The target is a NUDIX domain-containing protein from Bacillales, with this sequence: MSNYIQTLRNLIGNQTLLTVGCGAIIEDDKGRILLQQRTDHSEWGIPGGLLELGETFEETVKREVCEETGLTLEDLNLFGIYSGKNGFAEYENGDKVYSVQVIFFTKNSLGI

The starting binder is a nanobody, numbered sequentially along its chain: EVQLVESGGGLVQAGGSLGLSCSASGLTDDIILWGWYRQAPGKQREFVARITSFGSTKYADTVKGRFTISRDNAKNTVYLQMNSLKPEDTAVYYCSSLGVFLLEYWGQGTLVTVSS

Backbone model:
Amino acid sequence: MSNYIQTLRNLIGNQTLLTVGCGAIIEDDKGRILLQQRTDHSEWGIPGGLLELGETFEETVKREVCEETGLTLEDLNLFGIYSGKNGFAEYENGDKVYSVQVIFFTKNSLGI
Amino acid sequence: EVQLVESGGGLVQAGGSLGLSCSASGLTDDIILWGWYRQAPGKQREFVARITSFGSTKYADTVKGRFTISRDNAKNTVYLQMNSLKPEDTAVYYCSSLGVFLLEYWGQGTLVTVSS
């Protein structure tokens, strides 16, 4: 897969970039929600990652969840699509994004 | 700054009822899920209940049938109605929220004491 976001950063620097993120709400039998620690190690959130060129939203979330947790997701259902001013973030290196988030849910997961 | 504030804790006799609420202020995210957790002295924090932004609920087995979670979307507030309370329900109750843009927030907690 190409390094699309890095290529864009090389072209535009710290200017604001529009991205698409995909994540999954994964719930176990006891109502617990799977979270993972973010890259800054101080915050926890649902597993997911950025849409890559040529992927569907479902492919993105399945790939990212498998990479991050080892789970193989089944039976994804759309939870919601979110955009707007709440998607803004500025990272420590000065990079800025507005993120559109496509969120799925499932109660069915298979560990491999 | 986002703050979650619980209220409604207190002392209640076994068999009684108590309603908790948790309000969010300063939100910069859309909340997709609210949760209630509790921690008794000397024990790990445990799940109590959660409600999604579309109203789907789930409860820990130990509280099912006695506790009810609900929310008011317009007020960014989640509630926990606790009925038929037992001494084992004594704990600090925490609310949490999970936002679409992947940030989890926690309240400071409210103490519930159930006397026998």
């Amino acid at each position: 897969m190409s390094n699309y976001i890095q290529t864009l950063r090389n072209l535009i620097g710290n200017q604001t970039l529009l991205t698409v993120g995909c994540g999954a709400i994964i719930e176990d039998d006891k109502g617990r929600i799977l979270l993972q620690q973010r890259t800054d190690h101080s915050e926890w959130g649902i597993p997911g990652g950025l849409l890559e060129l040529g992927e569907t939203f479902e492919e993105t979330v399945k790939r990212e969840v498998c990479e991050e947790t080892g789970l193989t997701l089944e039976d994804l259902n759309l939870f919601g699509i979110y955009s707007g001013k709440n998607g803004f973030a500025e990272y420590e290196n000065g990079d800025k994004v507005y993120s559109v988030q496509v969120i799925f849910f499932t109660k069915n997961s298979l560990g491999i | 700054e986002v703050q979650l504030v619980e209220s409604g804790g207190g002392l209640v006799q076994a068999g009684g009822s108590l309603g908790l609420s948790c309000s969010a202020s300063g939100l910069t995210d859309d909340i997709i899920l609210w949760g209630w957790y509790r921690q008794a002295p000397g024990k790990q924090r445990e799940f109590v209940a959660r409600i999604t932004s579309f109203g789907s609920t789930k409860y820990a087995d130990t509280v099912k049938g006695r506790f009810t979670i609900s929310r008011d979307n317009a007020k960014n507030t989640v509630y926990l109605q606790m009925n038929s309370l037992k001494p084992e329900d004594t704990a600090v109750y925490y609310c949490s929220s999970l936002g679409v843009f992947l940030l989890e927030y926690w309240g400071q907690g409210t103490l519930v004491t159930v006397s026998s």

Structures and outcomes alike are computed rather than measured, with the effect of each substitution judged from how a prediction model scores the interface.

The first mutant is D29L, in CDR1, where the aspartate only grazes the target's N86. Computed binding stays about level, so we keep the starting design as the parent sequence. Leucine also just brushes N86, and the charge seems to matter little here.

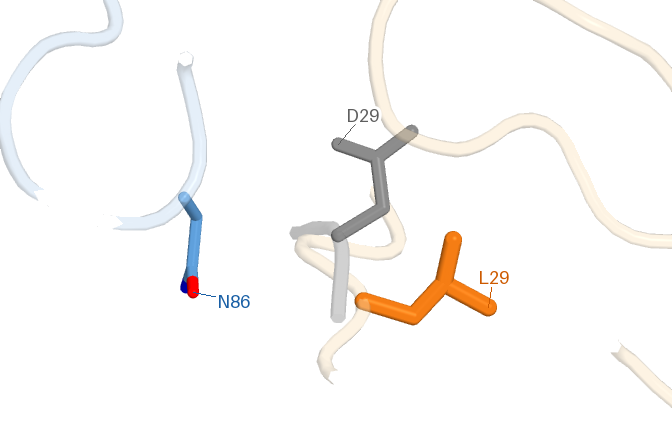
D29L beside the target's N86, with the old side chain gray, the new one orange and target residues blue. Here and below, any dashes link polar atoms that lie close in one sampled model; the discussion ignores those that don't recur across predictions.

Now take S53D in CDR2 with F101N in CDR3. The serine lightly touches the target's F79 and Y82, while the phenylalanine lies against its Y82, N86, G87, S99 and Q101. The modelled interface improves, and both substitutions enter the parent sequence. D53 packs against Y82 and hydrogen-bonds to it, whereas N101 keeps only faint contacts. The new bond may outweigh the lost packing, though we cannot separate the two changes.

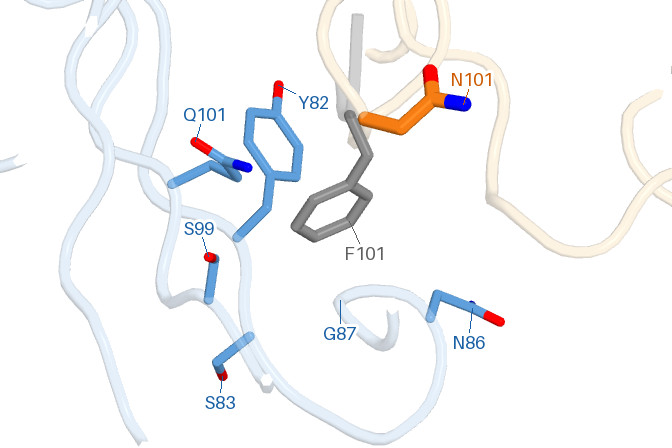
F101N with target residues Y82, S83, N86, G87, S99 and Q101.

In V100S, we replace a CDR3 valine that rests on the target's Y82 and Q101. This mutant is expected to be a stronger binder, and we carry it forward. Serine keeps only the Y82 contact. A small polar side chain may fit more easily, but no added contact explains the gain.

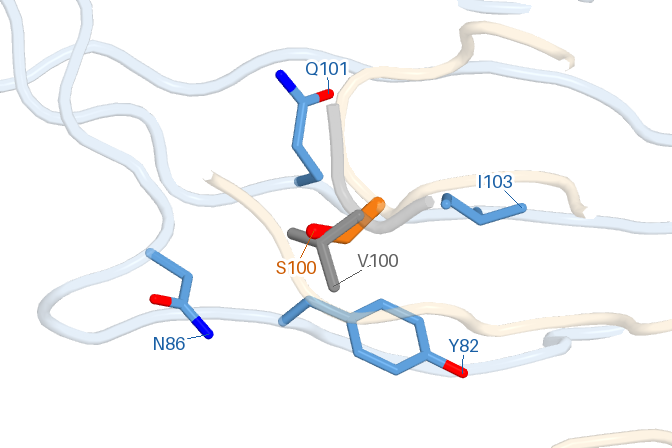
V100S with target residues Y82, N86, Q101 and I103.

D29Y returns to the aspartate at the fringe of the target's N86. Computed binding goes up, and tyrosine joins the parent sequence. It too barely reaches N86, so the contacts leave the improvement unexplained.

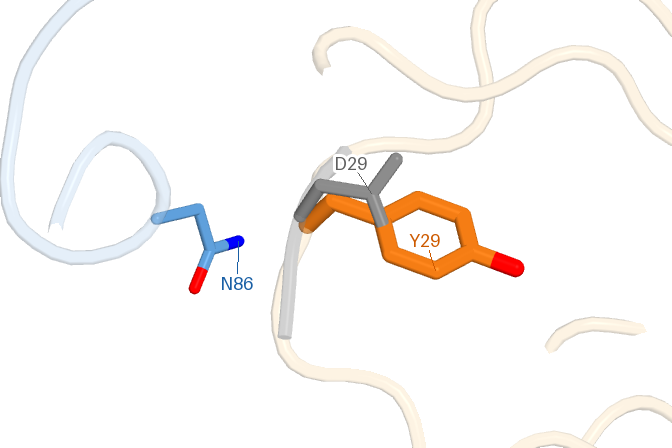
D29Y beside the target's N86.

Next we combine D30F and L98Y. The binder's D30 hydrogen-bonds to the target's N86, and its L98, in CDR3, sits against I25 and I46. The modelled interface deteriorates sharply, and we drop the pair. The complex can no longer be placed with confidence, so there are no new contacts to read. A lost hydrogen bond or a ring crowding the isoleucines could be responsible.

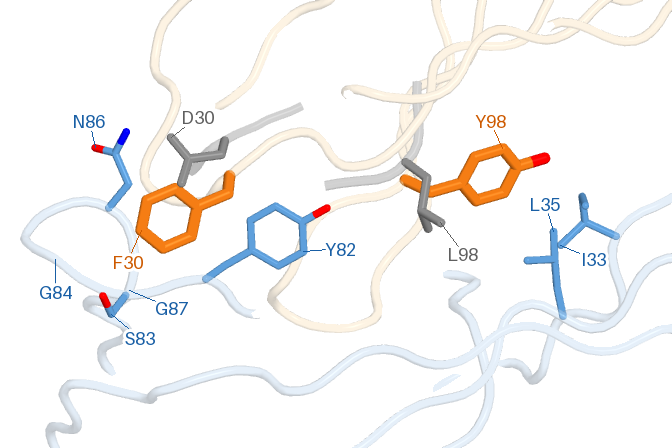
D30F and L98Y with target residues including I33, L35, Y82 and N86.

Consider I31V with L102M. The binder's I31 has no consistent partner, while L102, in CDR3, touches the target's G23, I46, Q101 and I103 and forms a backbone hydrogen bond with I46. The pair is expected to enhance affinity and is carried forward. Methionine keeps those contacts and also reaches G21 and C22, while V31 stays out of contact. A longer, flexible side chain filling space against the target's strands is the likely reason, though it is not tested alone.

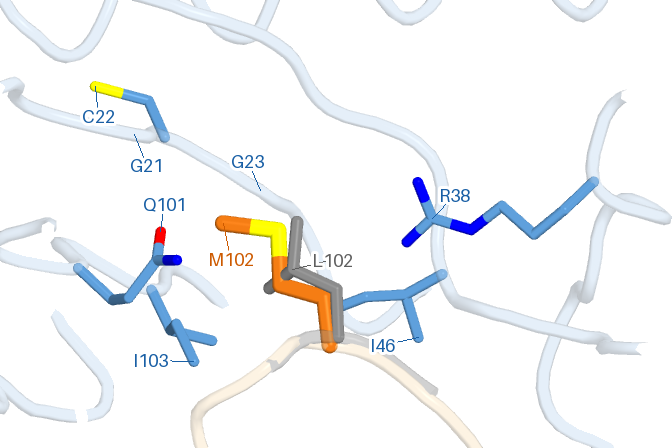
L102M with target residues G21, C22, G23, R38, I46, Q101 and I103.

The next mutant pairs D30F with M102N, replacing the aspartate bonded to the target's N86 and that same methionine. It is inferior by the score, and the parent sequence stands. F30 packs on N86 without a hydrogen bond. N102 retains I46 and hydrogen-bonds to the target's Q101, but loses G21, C22, G23 and I103. Either loss could hurt. Since F30 still allows a pose here, L98Y becomes the stronger suspect in the earlier collapse.

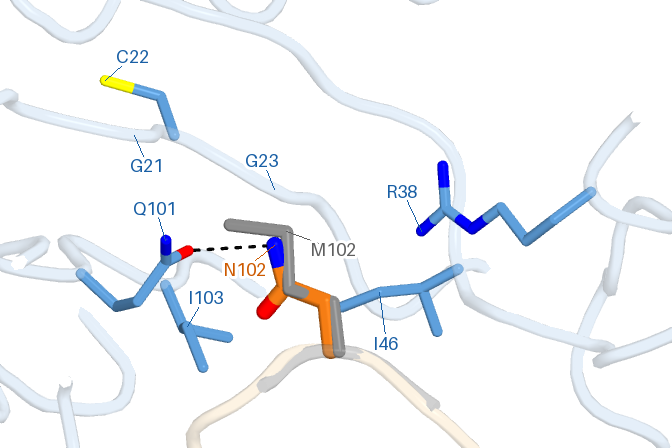
M102N with target residues G21, C22, G23, R38, I46, Q101 and I103.

Now we try L33D and R50G. The CDR1 leucine skims the target's I33 and L110. The CDR2 arginine forms a salt bridge with its E27, bonds to the G31 backbone and packs against I33. Computed binding goes down steeply, and neither change is kept. G50 loses all those contacts, and D33 only brushes I33. The cause might be the missing arginine, a more flexible backbone, or a charge placed beside nonpolar residues.

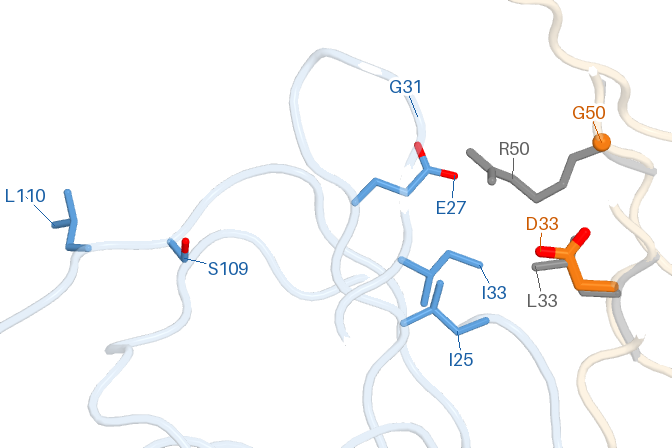
R50G and L33D with target residues I25, E27, G31, I33, S109 and L110.

R50S, on its own, replaces the same arginine contacting the target's E27, G31 and I33. The modelled interface holds roughly steady, and the parent sequence stays. Serine makes no lasting contact, so the salt bridge appears dispensable. The previous drop more likely came from D33, from glycine itself, or from their combination.

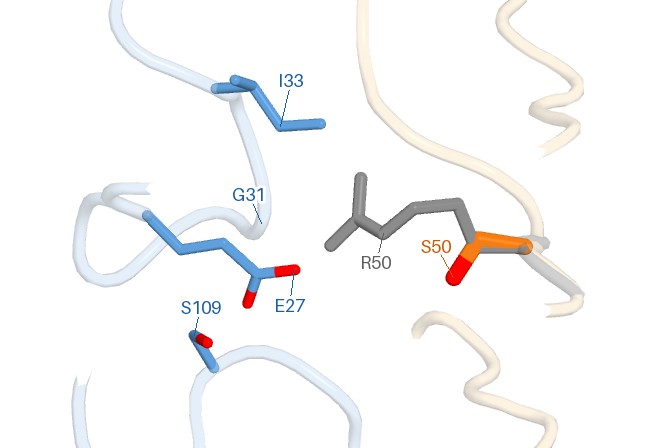
R50S with target residues E27, G31, I33 and S109.

With L33Y and L103S, we change the leucine near the target's I33 and L110 and a CDR3 leucine lying against its R38 and E43. We get what is expected to be a weaker binder, and set it aside. Y33 gains packing on the target's I25, I33 and F79 and a hydrogen bond to E27, but the binder's R50 loses G31 and I33, and S103 makes only glancing contacts. The ring may displace its neighbor, or the lost leucine packing may outweigh the gains.

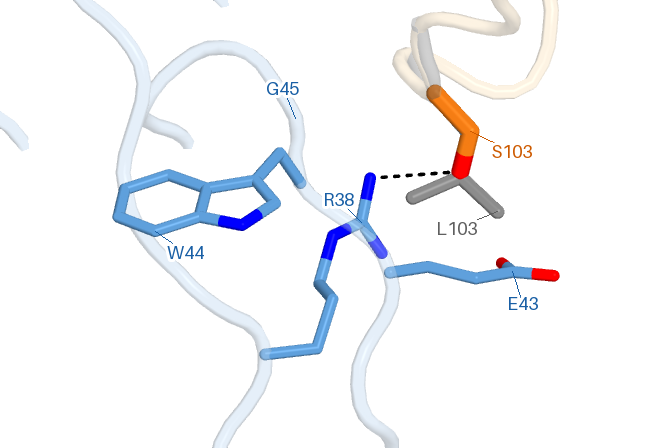
L103S with target residues R38, E43, W44 and G45.

Then come T57R, at a CDR2 position with no regular partner, and S100L, where serine rests on the target's Y82. Together they are expected to reduce affinity, so we keep neither. R57 finds no partner. L100 adds contact with N86 and a backbone bond to the target's Q101, yet the binder's I32 and M102 lose some packing. As with valine earlier, a larger nonpolar residue may fit poorly at 100, though the arginine could contribute.

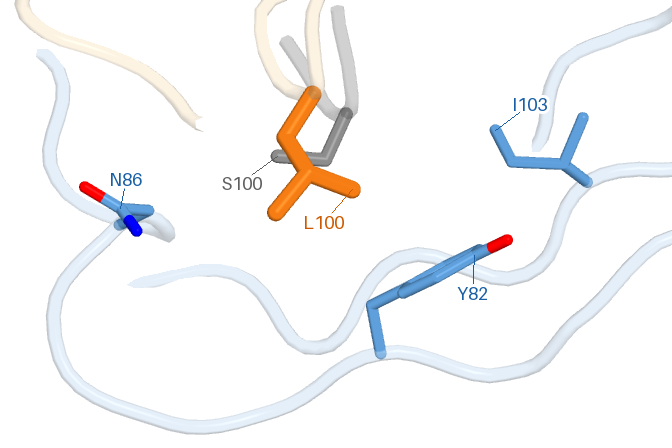
S100L with target residues Y82, N86 and I103.

I32V and L33S shorten neighboring CDR1 residues. The isoleucine packs against the target's F79, Y82 and I103, and the leucine grazes its I33 and L110. Computed binding hardly moves, and the parent sequence is retained. V32 still holds F79 and Y82, while S33 has no steady contact. Covering the aromatic residues seems to be enough.

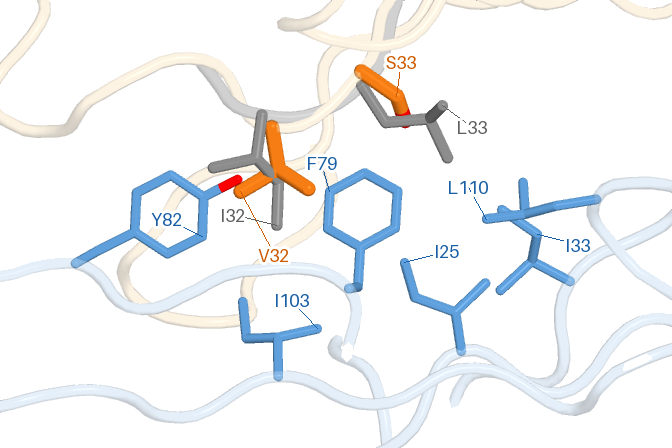
I32V and L33S with target residues I25, I33, F79, Y82, I103 and L110.

L98P replaces the leucine seated on the target's I25 and I46. By the score it is far inferior, and we discard it. Proline reaches neither isoleucine, and the binder's D53 and M102 also lose packing. Besides removing a hydrophobic contact, proline restricts the backbone and may distort the base of CDR3.

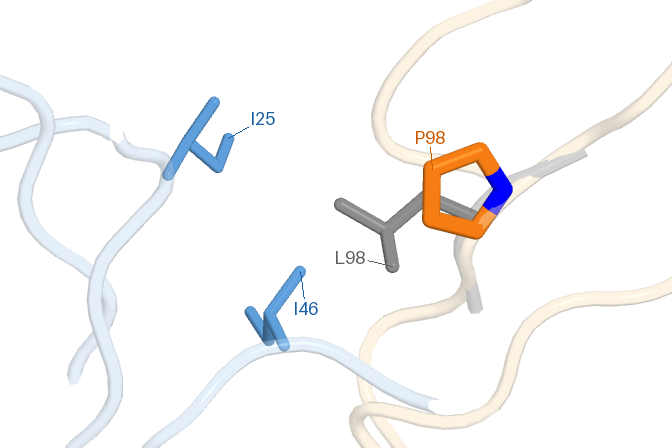
L98P with target residues I25 and I46.

In CDR2, we combine T52Y and F54L. Both original residues touch the target's F79, and the phenylalanine also meets I112. Predicted affinity is essentially unchanged, so the parent sequence remains. Y52 packs on F79 and L110 and hydrogen-bonds to E27 and the S109 backbone, while L54 falls out of contact. Gains and losses may cancel.

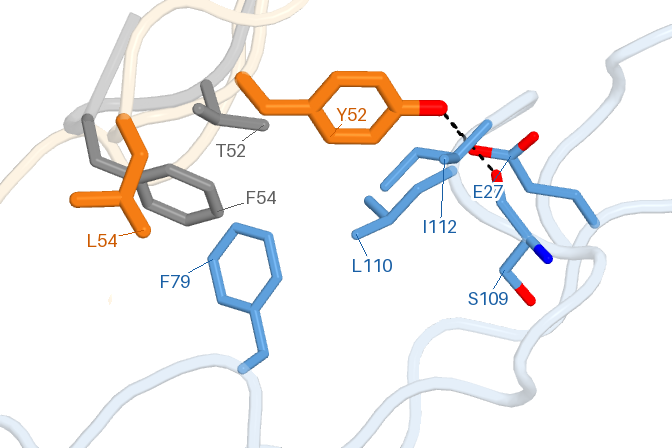
T52Y and F54L with target residues E27, F79, S109, L110 and I112.

S56F changes a CDR2 serine that just reaches the target's I112. The mutant is about equal by the score and is not adopted. The ring does pack against I112, but covering this loop residue apparently adds little.

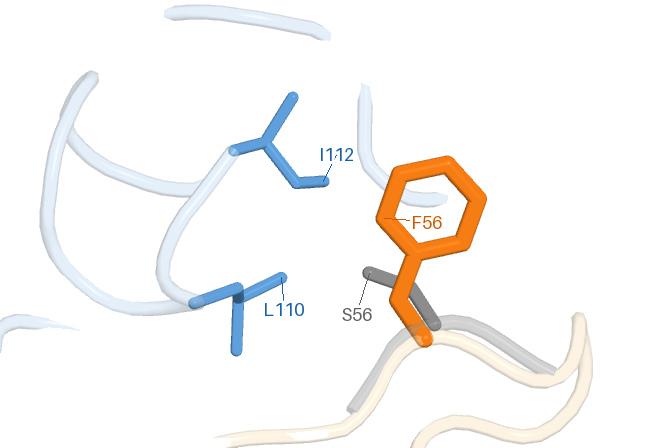
S56F with target residues L110 and I112.

D30V and D53F replace the aspartates that hydrogen-bond to the target's N86 and Y82, respectively. The modelled interface deteriorates, and we keep both aspartates. V30 barely meets N86, F53 finds no stable partner, and the binder's F54 loses F79. These amide and hydroxyl groups probably prefer polar partners, though we cannot apportion the loss.

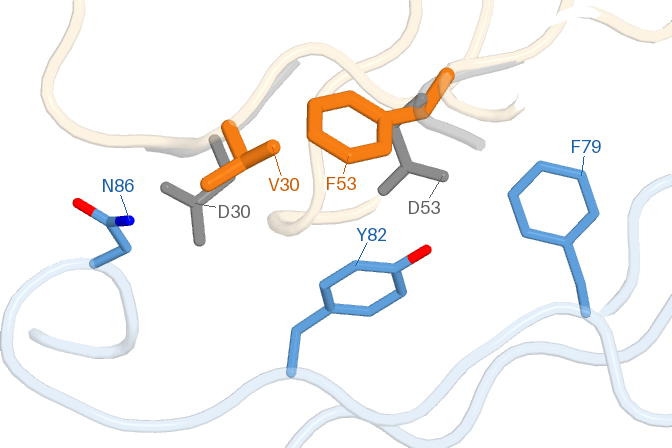
D30V and D53F with target residues F79, Y82 and N86.

T52M alters only the threonine resting on the target's F79. Computed binding goes down, and threonine stays. Methionine reaches the target's F105 as well as F79, but the binder's R50 and D53 lose contacts. Tyrosine was tolerated here alongside F54L, so size alone is an unlikely explanation; losing a hydroxyl may matter.

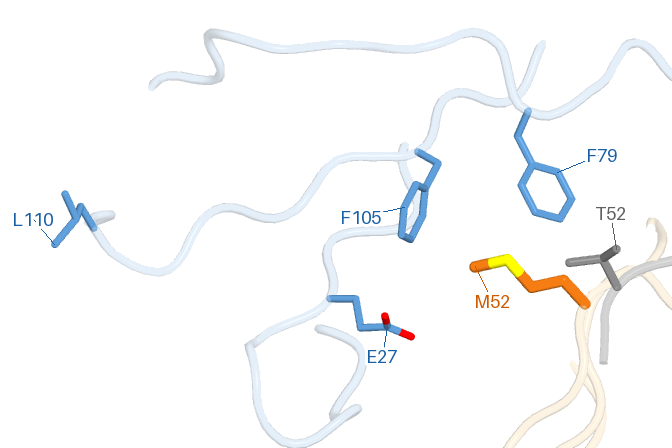
T52M with target residues E27, F79, F105 and L110.

Take I32G with L33S, again changing the isoleucine on the target's F79, Y82 and I103 and the leucine near its I33 and L110. This mutant is expected to be a much weaker binder and is rejected. G32 barely touches F79 and Y82, and S33 only skims F79. The same serine was tolerated beside valine, which points to glycine, probably through lost hydrophobic packing or a looser loop.

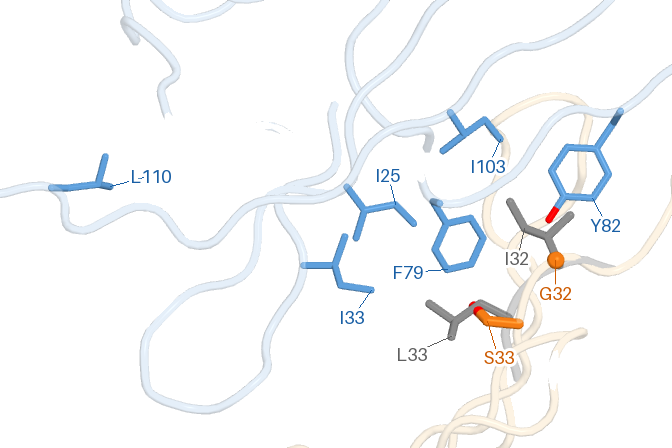
I32G and L33S with target residues I25, I33, F79, Y82, I103 and L110.

The best design overall carries D29Y, I31V, S53D, V100S, F101N and L102M. It is far superior to the start by the score, with a confidently predicted interface: EVQLVESGGGLVQAGGSLGLSCSASGLTYDVILWGWYRQAPGKQREFVARITDFGSTKYADTVKGRFTISRDNAKNTVYLQMNSLKPEDTAVYYCSSLGSNMLEYWGQGTLVTVSS

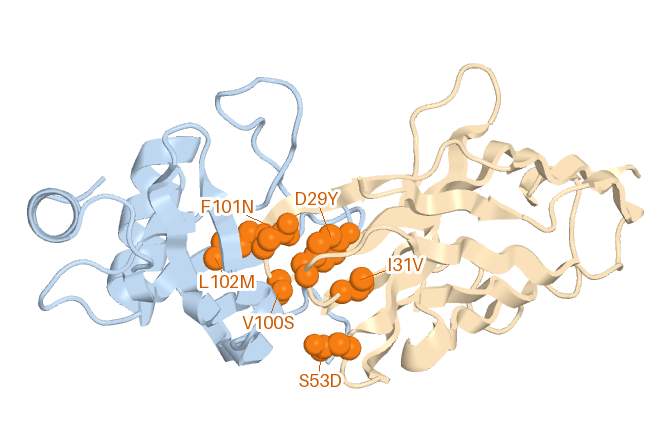
The final complex, with the target pale blue, the binder pale orange and side chains that differ from the start as orange spheres.

So what does this target want? The predictions favor a hydrophobic core: isoleucine or valine at binder position 32 against the target's F79 and Y82, leucine at 98 against I25 and I46, and methionine at 102 reaching G21 through G23. Around it, they favor aspartates at 30 and 53 bonding to the target's N86 and Y82, serine at 100, threonine at 52, leucine at 103 and, for unclear reasons, tyrosine at 29. The support for 30, 53, 102 and 103 comes only from paired substitutions.

The predictions argue against glycine at 32, proline at 98 and methionine at 52, and more tentatively against tyrosine at 98, leucine at 100 and aspartate at 33. The salt bridge from the binder's R50 and extra packing at 56 appear optional. In these models, an added contact often fails to help when neighboring residues lose theirs.